Researcher: The target is an ester cyclase from Anaeromyxobacter. Its site combines helices and loops, with methionines and other nonpolar side chains alongside polar ones. The starting design is an 81-residue minibinder.

Target sequence: MAVDIKQSHRRLFEEAWTKGNFGVFDEICDRGYRGHDPMTGDTDLEQTRETCRMYRSAFPDVKPTFLGSYADGDTVVTHWRMTGTHRGALMGIEPTGTRCTVEGISLAKFKGGKIVEEWTQWDGLGLLRQLGVAPTAQPGAGARPPETRPHA

Starting binder: GGYFLTRMDGEVFLFMAEEHRDNPEKREKEIRKFMRRLRKFAKKAEDLEIFDSYVEEAYRNGLLPEEYVREFLELKRELER

Predicted structure:
């Protein structure tokens, strides 16, 4: 009986993101795993695990909701939503307390029951906007930056 | 924890530098934070390629003094071995 790769992909999200069980990456992902993400670029398995750990540190209550799960051959596409509250530092951004919601799609290619490569698309800039990392509320429209250069 | 560089490092730098456009001291702190992370985690020049556009944009918009553009380029040269 072949591994249920849709279930396997959802289990990766549940164990790593909901439960913080980062050992699951070793169970479900091939050692040669490659990930592709607009915010991180290309990552290997350890870098992907560390990225998940970073987001969980910033959003300890992060929780995926599965909006759709599709398989064709050895390819799974999972349409997900993540919610969480910004309670830890994220790349030096101090906790804002903001409840954030983002959606994304992850396409995972399986070989021998394990993920060998994964592409994710999501609105990472949208996350930053929810945290208020955008320019001041009323930036000078059409204004050019000051010409002066700061001296330390 | 997150011990490698990502595009988010560039995004956060650019947003925070703009947030402090009119406060040179705070902007300088954000620039130095960014540069320290680049020095700490870049292992090869390719690791810095994703930041070219962020450095160029910050410089063009008057957020990044020329000395830090030179520091960035110098770091890339150091890593090309």
């Amino acid at each position: 009986m072949a591994v249920d790769i849709k279930q396997s992909h959802r289990r990766l999200f549940e164990e790593a993101w909901t439960k913080g069980n980062f050992g699951v990456f070793d169970e479900i992902c091939d050692r040669g795993y490659r990930g592709h993400d607009p915010m991180t670029g290309d990552t290997d398995l350890e870098q992907t695990r560390e990225t998940c750990r970073m987001y969980r540190s910033a959003f300890p209550d992060v929780k995926p909701t599965f909006l759709g799960s599709y398989a064709d051959g050895d390819t799974v596409v999972t349409h997900w939503r993540m919610t969480g509250t910004h309670r830890g530092a994220l790349m030096g951004i101090e906790p804002t307390g903001t409840r954030c919601t983002v959606e994304g799609i992850s396409l995972a290619k399986f070989k021998g029951g394990k993920i060998v490569e994964e592409w994710t698309q999501w609105d990472g800039l949208g996350l930053l906007r929810q945290l208020g990392v955008a320019p001041t509320a009323q930036p000078g429209a059409g204004a050019r930056p000051p010409e002066t250069r700061p001296h330390a | 924890g997150g011990y490698f560089l990502t595009r988010m490092d560039g995004e956060v730098f650019l947003f925070m530098a703009e947030e402090h456009r009119d406060n040179p001291e705070k902007r300088e702190k954000e620039i130095r934070k960014f540069m320290r992370r680049l020095r700490k985690f870049a292992k090869k020049a390719e690791d810095l390629e994703i930041f070219d556009s962020y450095v160029e944009e910050a410089y063009r918009n008057g957020l990044l003094p020329e000395e830090y553009v030179r520091e960035f380029l110098e770091l890339k040269r150091e890593l090309e071995r």

How do they meet?

Modeller: In the binder's opening loop, Phe4 lies against target Thr43 and Gln47, and Thr6 against target Thr40. In its first helix, Arg7 makes a backbone hydrogen bond with target Met39, while Met8, Asp9, Glu11, Val12 and Phe15 cover a largely nonpolar target surface including Met39, Met91, Ile93, Leu125 and Leu128. All structures here are predicted, and each outcome comes from comparing computed interfaces, with nothing measured.

Researcher: Taking that as the template, our running best, what do the binder substitutions F4L, R37W and G62W do?

Modeller: This candidate is computed to be unfavorable. Leucine removes the ring beside target Thr43 and Gln47. Bulky tryptophans replace binder Arg37, which grazes target Met91 from the second helix, and Gly62, a loop residue without a stable target contact. No reliable pose emerges, so the cause stays open.

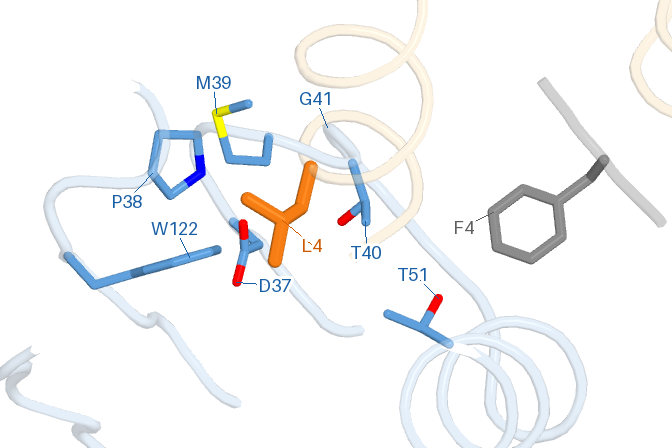
F4L laid onto the template's pose near target Met39, Thr40 and Thr51, with the old side chain gray, the new one orange and target residues blue. Only one of the repeated predictions is pictured each time, with dashes for its possible hydrogen bonds; the text goes by what most predictions agree on, which may be fewer bonds.

Researcher: What about F4K, D9Y and E66W?

Modeller: Together they are computed to be unfavorable. A flexible, charged lysine replaces the binder's loop ring, and tyrosine adds bulk where Asp9 meets target Met91. Binder Glu66, in the fourth helix, has no regular target partner. The new contacts are too uncertain to interpret.

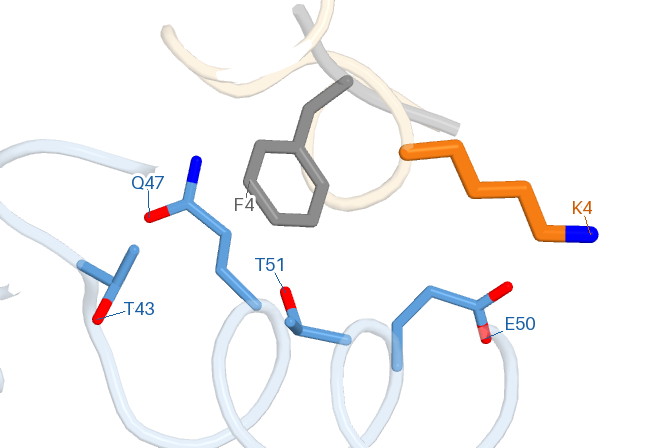
F4K beside target Thr43, Gln47 and Glu50.

Researcher: And F4M, M8H and E11Y?

Modeller: The computed effect is about neutral, so the template stays. In a shifted pose, binder His8 hydrogen-bonds to target Tyr55 and the Gly124 backbone, and binder Tyr11 reaches target Leu128, Val133 and Ala134. However, binder Met4 keeps only target Gln47, and binder Thr6 and Phe15 leave target Thr40 and Leu128. Gains and losses may cancel.

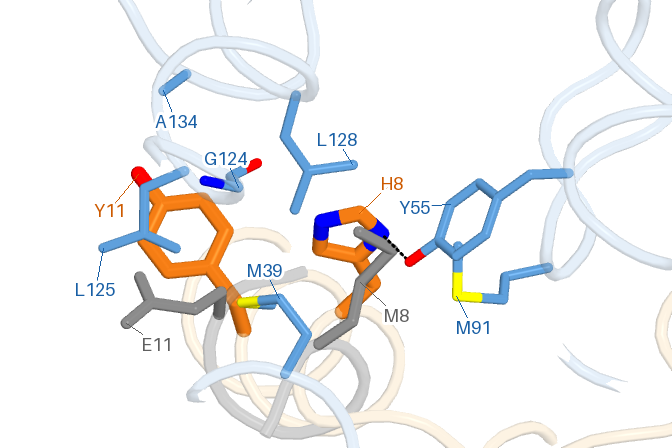
M8H and E11Y among target Tyr55, Gly124, Leu125 and Leu128.

Researcher: How do M8Y, D9F and R37L fare?

Modeller: They are computed to be unfavorable. All three positions lie by target Met91, and binder Met8 also touches target Met39, Tyr55 and Leu90. Neighboring rigid rings might crowd this patch, though there is no dependable pose to confirm it.

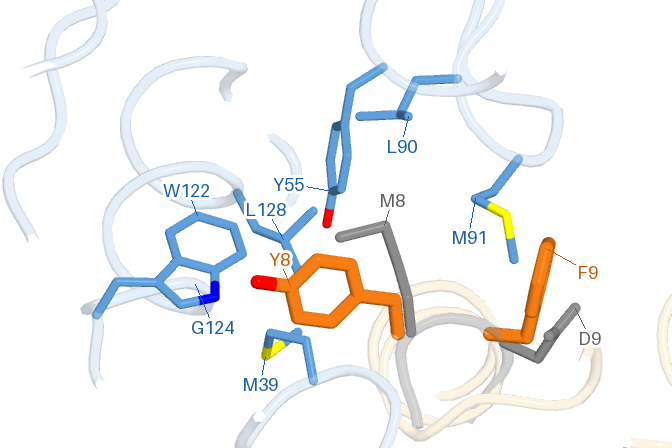
M8Y and D9F overlaid on the template's pose near target Met39, Tyr55 and Met91.

Researcher: What happens with D9H, R21D and E66M?

Modeller: That set is computed to be unfavorable, and its placement is uncertain. Of the binder residues replaced, only Asp9 consistently touches the target, at Met91. That makes the histidine a suspect, but the charge changes elsewhere could matter too.

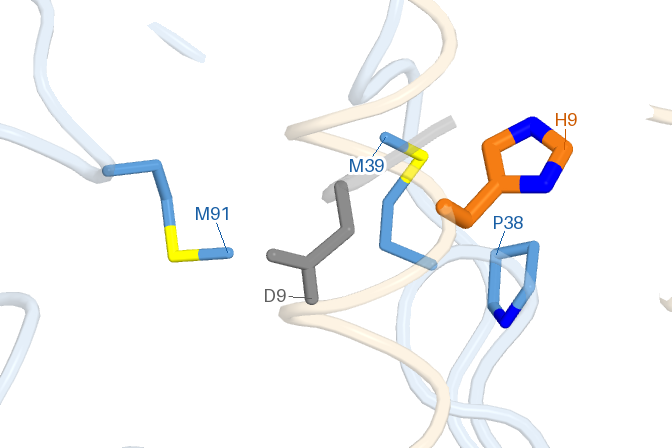
D9H on the template's pose, with target Pro38, Met39 and Met91.

Researcher: What of G1Q, F4V and T6N, all in the opening loop?

Modeller: This candidate is computed to be favorable and becomes the template. The pose shifts: binder Val4 rests on target Thr40 and Gln47, while binder Asn6 meets target Met39 and Met91 and hydrogen-bonds to Tyr55. Binder Gln1 has no lasting contact. Binder Met8 gains target Trp122, Gly124 and Leu128, although binder Asp9 and Phe15 lose their packing against target Met91 and Leu128. A compact valine and a polar amide may let the loop settle differently, but their effects cannot be separated.

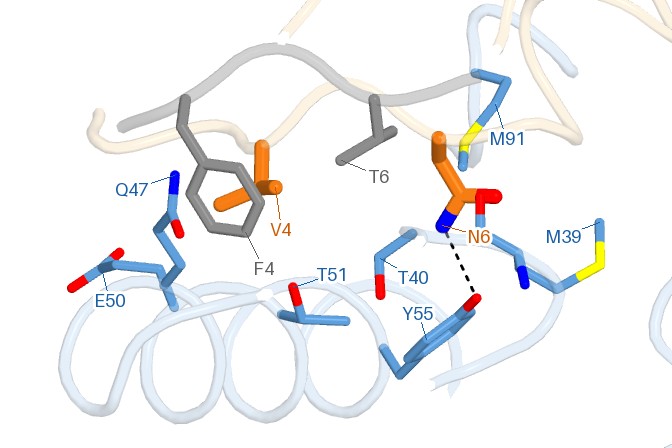
F4V and T6N with target Met39, Thr40, Gln47 and Tyr55.

Researcher: And V4Y alone?

Modeller: It is computed to be strongly unfavorable. Binder Val4 fits against target Thr40 and Gln47, whereas tyrosine yields no trustworthy pose. The starting design accommodates phenylalanine here, so perhaps the shifted loop has less room for a ring.

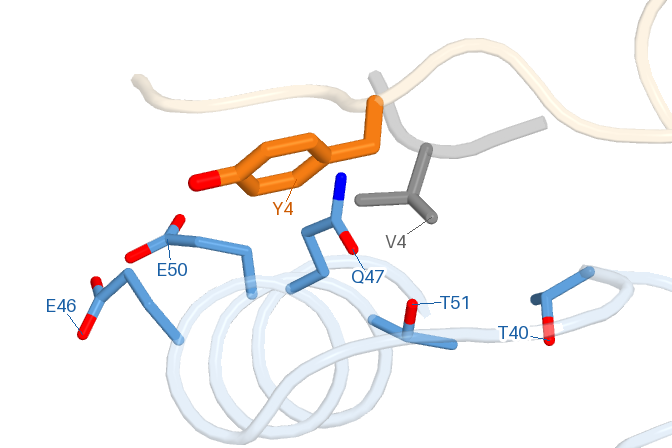
V4Y beside target Thr40, Gln47 and Glu50.

Researcher: What does M16R do?

Modeller: The substitution is computed to be favorable and is carried forward. In the binder's first helix, Met16 has no persistent target contact, while Arg16 just brushes target Ile93. A long, charged side chain may suit this edge better than a nonpolar one, but so light a contact explains little.

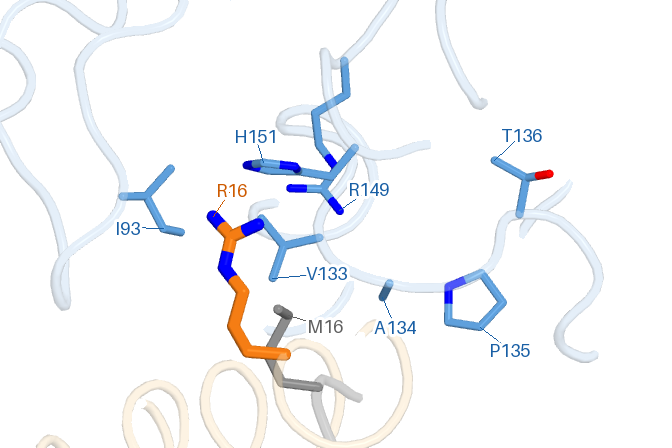
M16R near target Ile93, Val133 and Ala134.

Researcher: How about D9I, F15Y and H20Y?

Modeller: These are computed to be strongly unfavorable. Binder Phe15 now lies along target Val133, Ala134 and Pro135, binder Asp9 skims target Met91, and binder His20 has no stable partner. The candidate cannot be placed reliably, leaving the responsible first-helix substitution unknown.

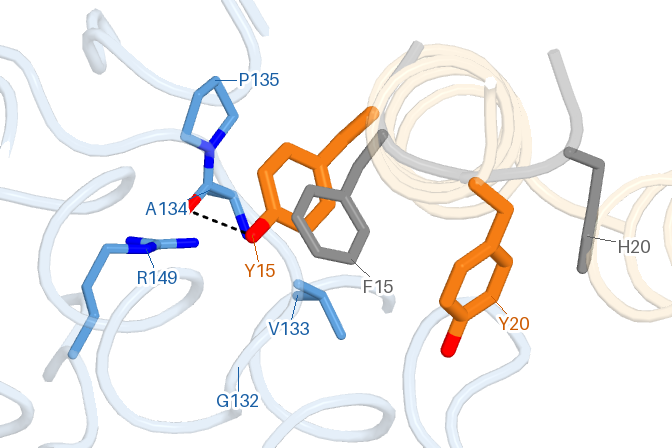
F15Y and H20Y with target Val133, Ala134 and Pro135.

Researcher: And G2A, M8R and D9N?

Modeller: The computed result is strongly unfavorable, with no convincing pose. Binder Gly2 and Asp9 touch the target only lightly, but Met8 sits among target Met39, Tyr55, Met91, Trp122 and Leu128. Burying arginine's charge in that mostly nonpolar pocket is plausibly costly.

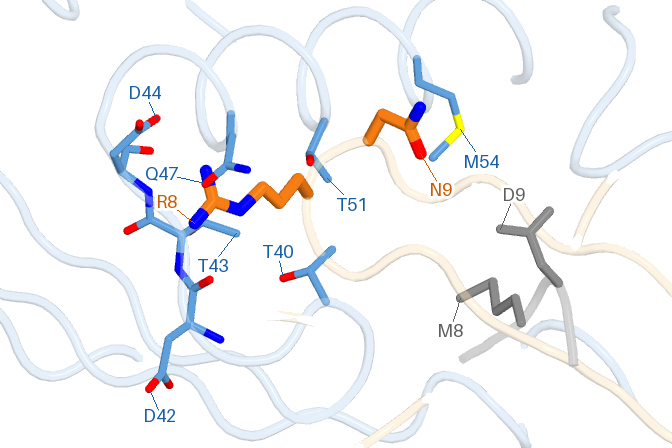
M8R and D9N superimposed on the template's pose, with target Thr40, Gln47 and Met54.

Researcher: What comes of G2Y, E11H and R37L?

Modeller: They are computed to be roughly neutral and are not kept. Binder His11 covers target Leu125 and Leu128 as glutamate does, and binder Tyr2 only skims target Glu46 and Glu50. Binder positions 3 and 37 lose touch with target Met91, with little apparent net cost.

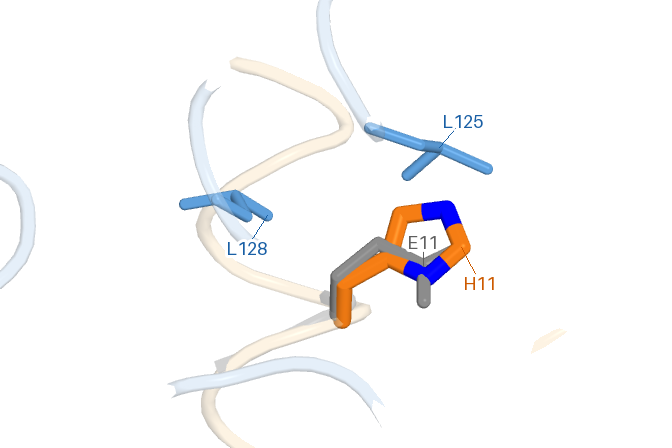
E11H beside target Leu125 and Leu128.

Researcher: What about Y3L, E11I and F15Y?

Modeller: This combination is computed to be strongly unfavorable. Each position gives up a target partner: Leu3 loses Met91, Ile11 loses Leu125 and Tyr15 loses Ala134. Binder Val4 and Asp9 gain target Glu50 and Met91, apparently without compensating. The branched replacements at positions 3 and 11 may lack the necessary reach.

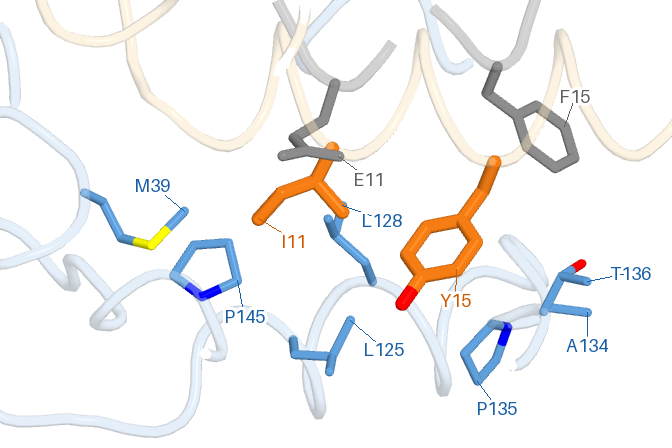
F15Y and E11I with target Leu125, Leu128, Ala134 and Pro135.

Researcher: And M8Y, F15R and E19R?

Modeller: Strongly unfavorable is the computed verdict, and the pose is unresolved. Tyrosine may overfill the pocket around binder Met8, while Arg15 brings charge to the target's nonpolar Val133 to Pro135 stretch. Binder Glu19 has no steady contact to lose.

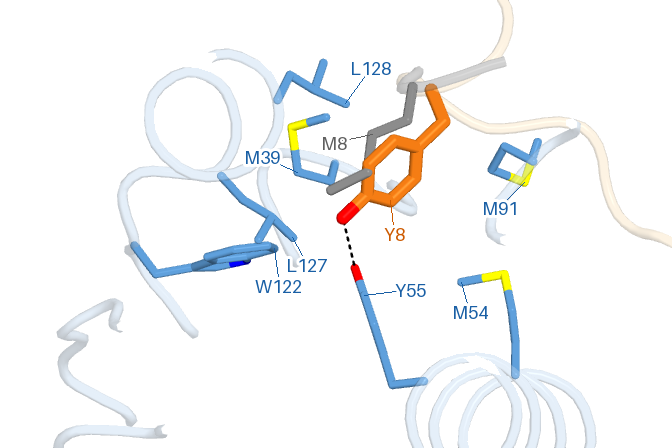
M8Y among target Met39, Tyr55, Met91 and Trp122.

Researcher: How do D9F, V12I and R16L compare?

Modeller: They are computed to be strongly unfavorable. They add nonpolar bulk near target Met91 and Ile93, where binder Val12 already sits, and remove the arginine that is favorable on its own. Crowding or that removal could contribute, but no reliable pose distinguishes them.

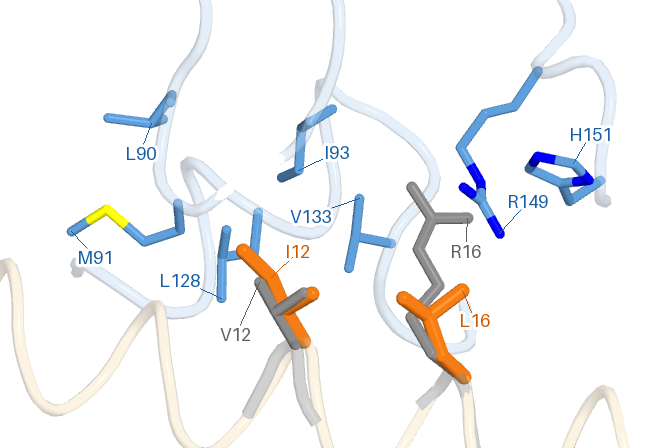
V12I and R16L on the template's pose near target Met91, Ile93 and Val133.

Researcher: What do M8G, F15Y and F51L give?

Modeller: This candidate is computed to be strongly favorable and becomes the template. Binder Gly8 only grazes the pocket that methionine fills, Tyr15 keeps target Val133 and Ala134, and Leu51, in the binder's third helix, has no stable target contact. The pose shifts. Binder Tyr3 trades packing against target Met91 for a hydrogen bond to its backbone, binder Val4 and Glu11 gain target Glu50 and Pro135, and binder Asn6 leaves target Met39. Removing methionine's bulk may let the helix reseat, though no candidate isolates that change.

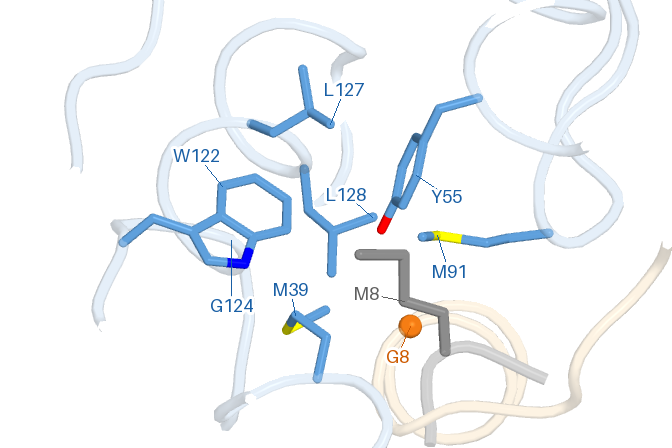
M8G with target Met39, Tyr55, Met91 and Leu128.

Researcher: From there, what about V4S, E11D and E57Q?

Modeller: The set is computed to be strongly unfavorable. Binder Ser4 merely brushes target Gln47, losing valine's packing. In the template, binder Glu11 spans target Leu125, Leu128 and Pro135 and hydrogen-bonds to the Thr136 backbone; the shorter aspartate keeps only Leu128. Binder Gln57 loses a faint touch on target Thr136, and the pose shifts, breaking binder Tyr3's hydrogen bond. Lost packing and reach are plausible causes.

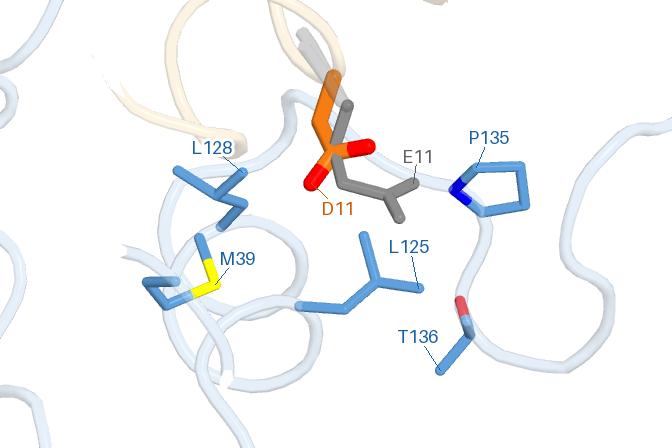
E11D near target Leu125, Leu128, Pro135 and Thr136.

Researcher: And V4I, V12I and E18W?

Modeller: These are computed to be strongly unfavorable. Binder Ile12 adds target Met91 and Leu128, and binder Trp18 newly reaches target Ala143 to Pro145. Yet the pose moves, binder Ile4 retains only target Gln47, and binder Tyr3 and Glu11 lose their hydrogen bonds to the target backbone. The extra packing seems to come at the expense of a better fit.

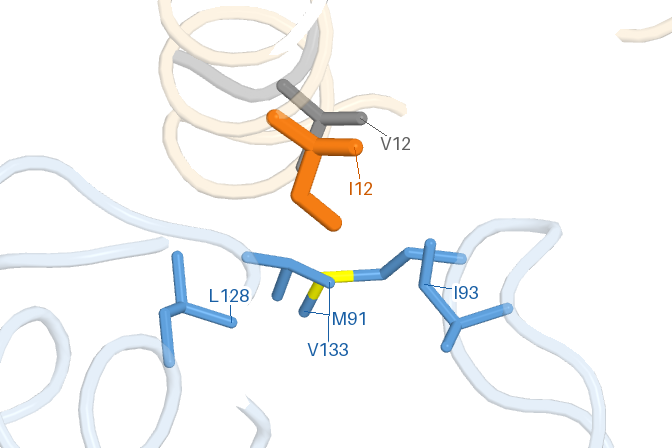
V12I among target Met91, Ile93, Leu128 and Val133.

Researcher: What follows from E11L, R16K and R37E?

Modeller: The computed effect is strongly unfavorable, with no dependable pose. Leucine cannot make binder Glu11's side-chain hydrogen bond. In the template, binder Arg16 bonds to the target Gly92 backbone, and binder Arg37 rests on target Met91 and Gly92. A shorter lysine and a reversed charge could disturb that arrangement.

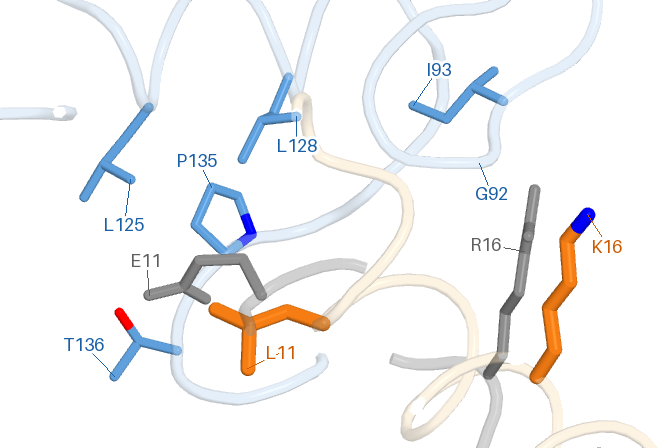
E11L and R16K overlaid on the template's pose near target Gly92, Leu125 and Thr136.

Researcher: How about G2P, D9F and E11D?

Modeller: They are computed to be unfavorable. In a shifted pose, binder Pro2 meets target Arg53, and Phe9 stays on target Met91. Binder Asp11 bonds to target Gln138 instead of Thr136 and loses Leu125. Binder Tyr3 and Arg7 switch their hydrogen bonds from target Met91 and Pro38 to Ala89 and Pro139, while binder Arg37 leaves target Met91. The replacement network appears less suitable.

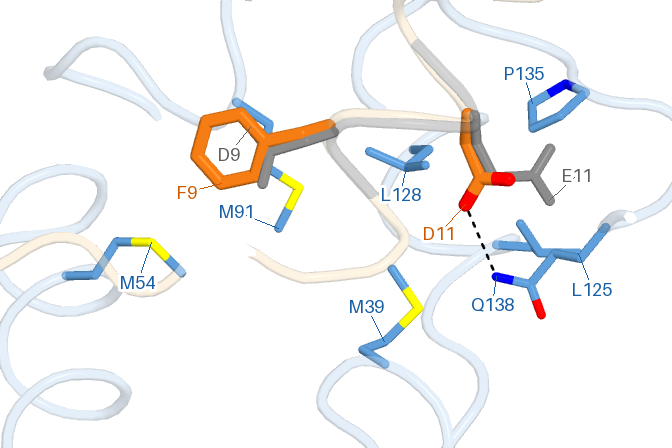
E11D and D9F, with the old binder laid onto the new pose, near target Met91, Leu128 and Gln138.

Researcher: Which design is best overall?

Modeller: The one carrying G1Q, F4V, T6N, M8G, F15Y, M16R and F51L. It is computed to be strongly favorable relative to the start, with a confidently predicted interface.

Final binder: QGYVLNRGDGEVFLYRAEEHRDNPEKREKEIRKFMRRLRKFAKKAEDLEILDSYVEEAYRNGLLPEEYVREFLELKRELER

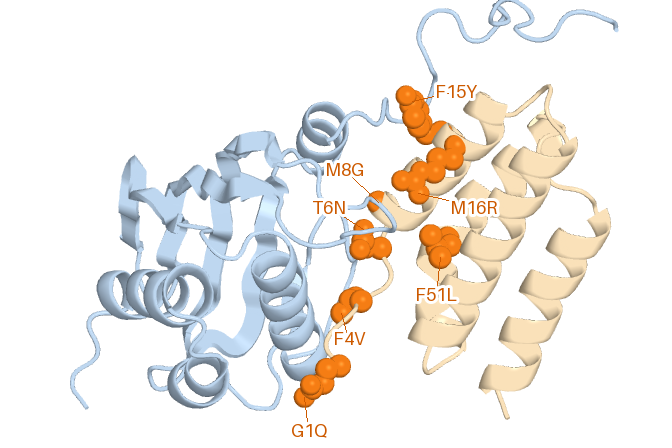
The whole final complex, with the target pale blue, the binder pale orange and side chains that differ from the start as orange spheres.

Researcher: So what does this target want from a binder?

Modeller: The predictions favor compact packing combined with hydrogen bonds to the backbone of the target's loops. Binder Tyr3 bonds to target Met91, Arg7 to target Pro38 and Met39, Glu11 to target Thr136, and Arg16 to target Gly92. For packing, they favor valine at binder position 4, against target Thr40, Gln47 and Glu50, valine at 12, against target Ile93 and Val133, and an aromatic ring at 15, over target Val133 and Ala134. Binder Asn6 and Ile50 add support at target Thr40, as do binder Asp9 and Arg37 at target Met91. The pocket by binder position 8 need not be filled, since the best design has glycine there.

On the binder, they argue against tyrosine at 4, tyrosine or arginine at 8, replacing Asp9, aspartate or aliphatic residues at 11, and isoleucine at 12. Only V4Y and M16R are assessed alone, so the other preferences are inferences from combined substitutions.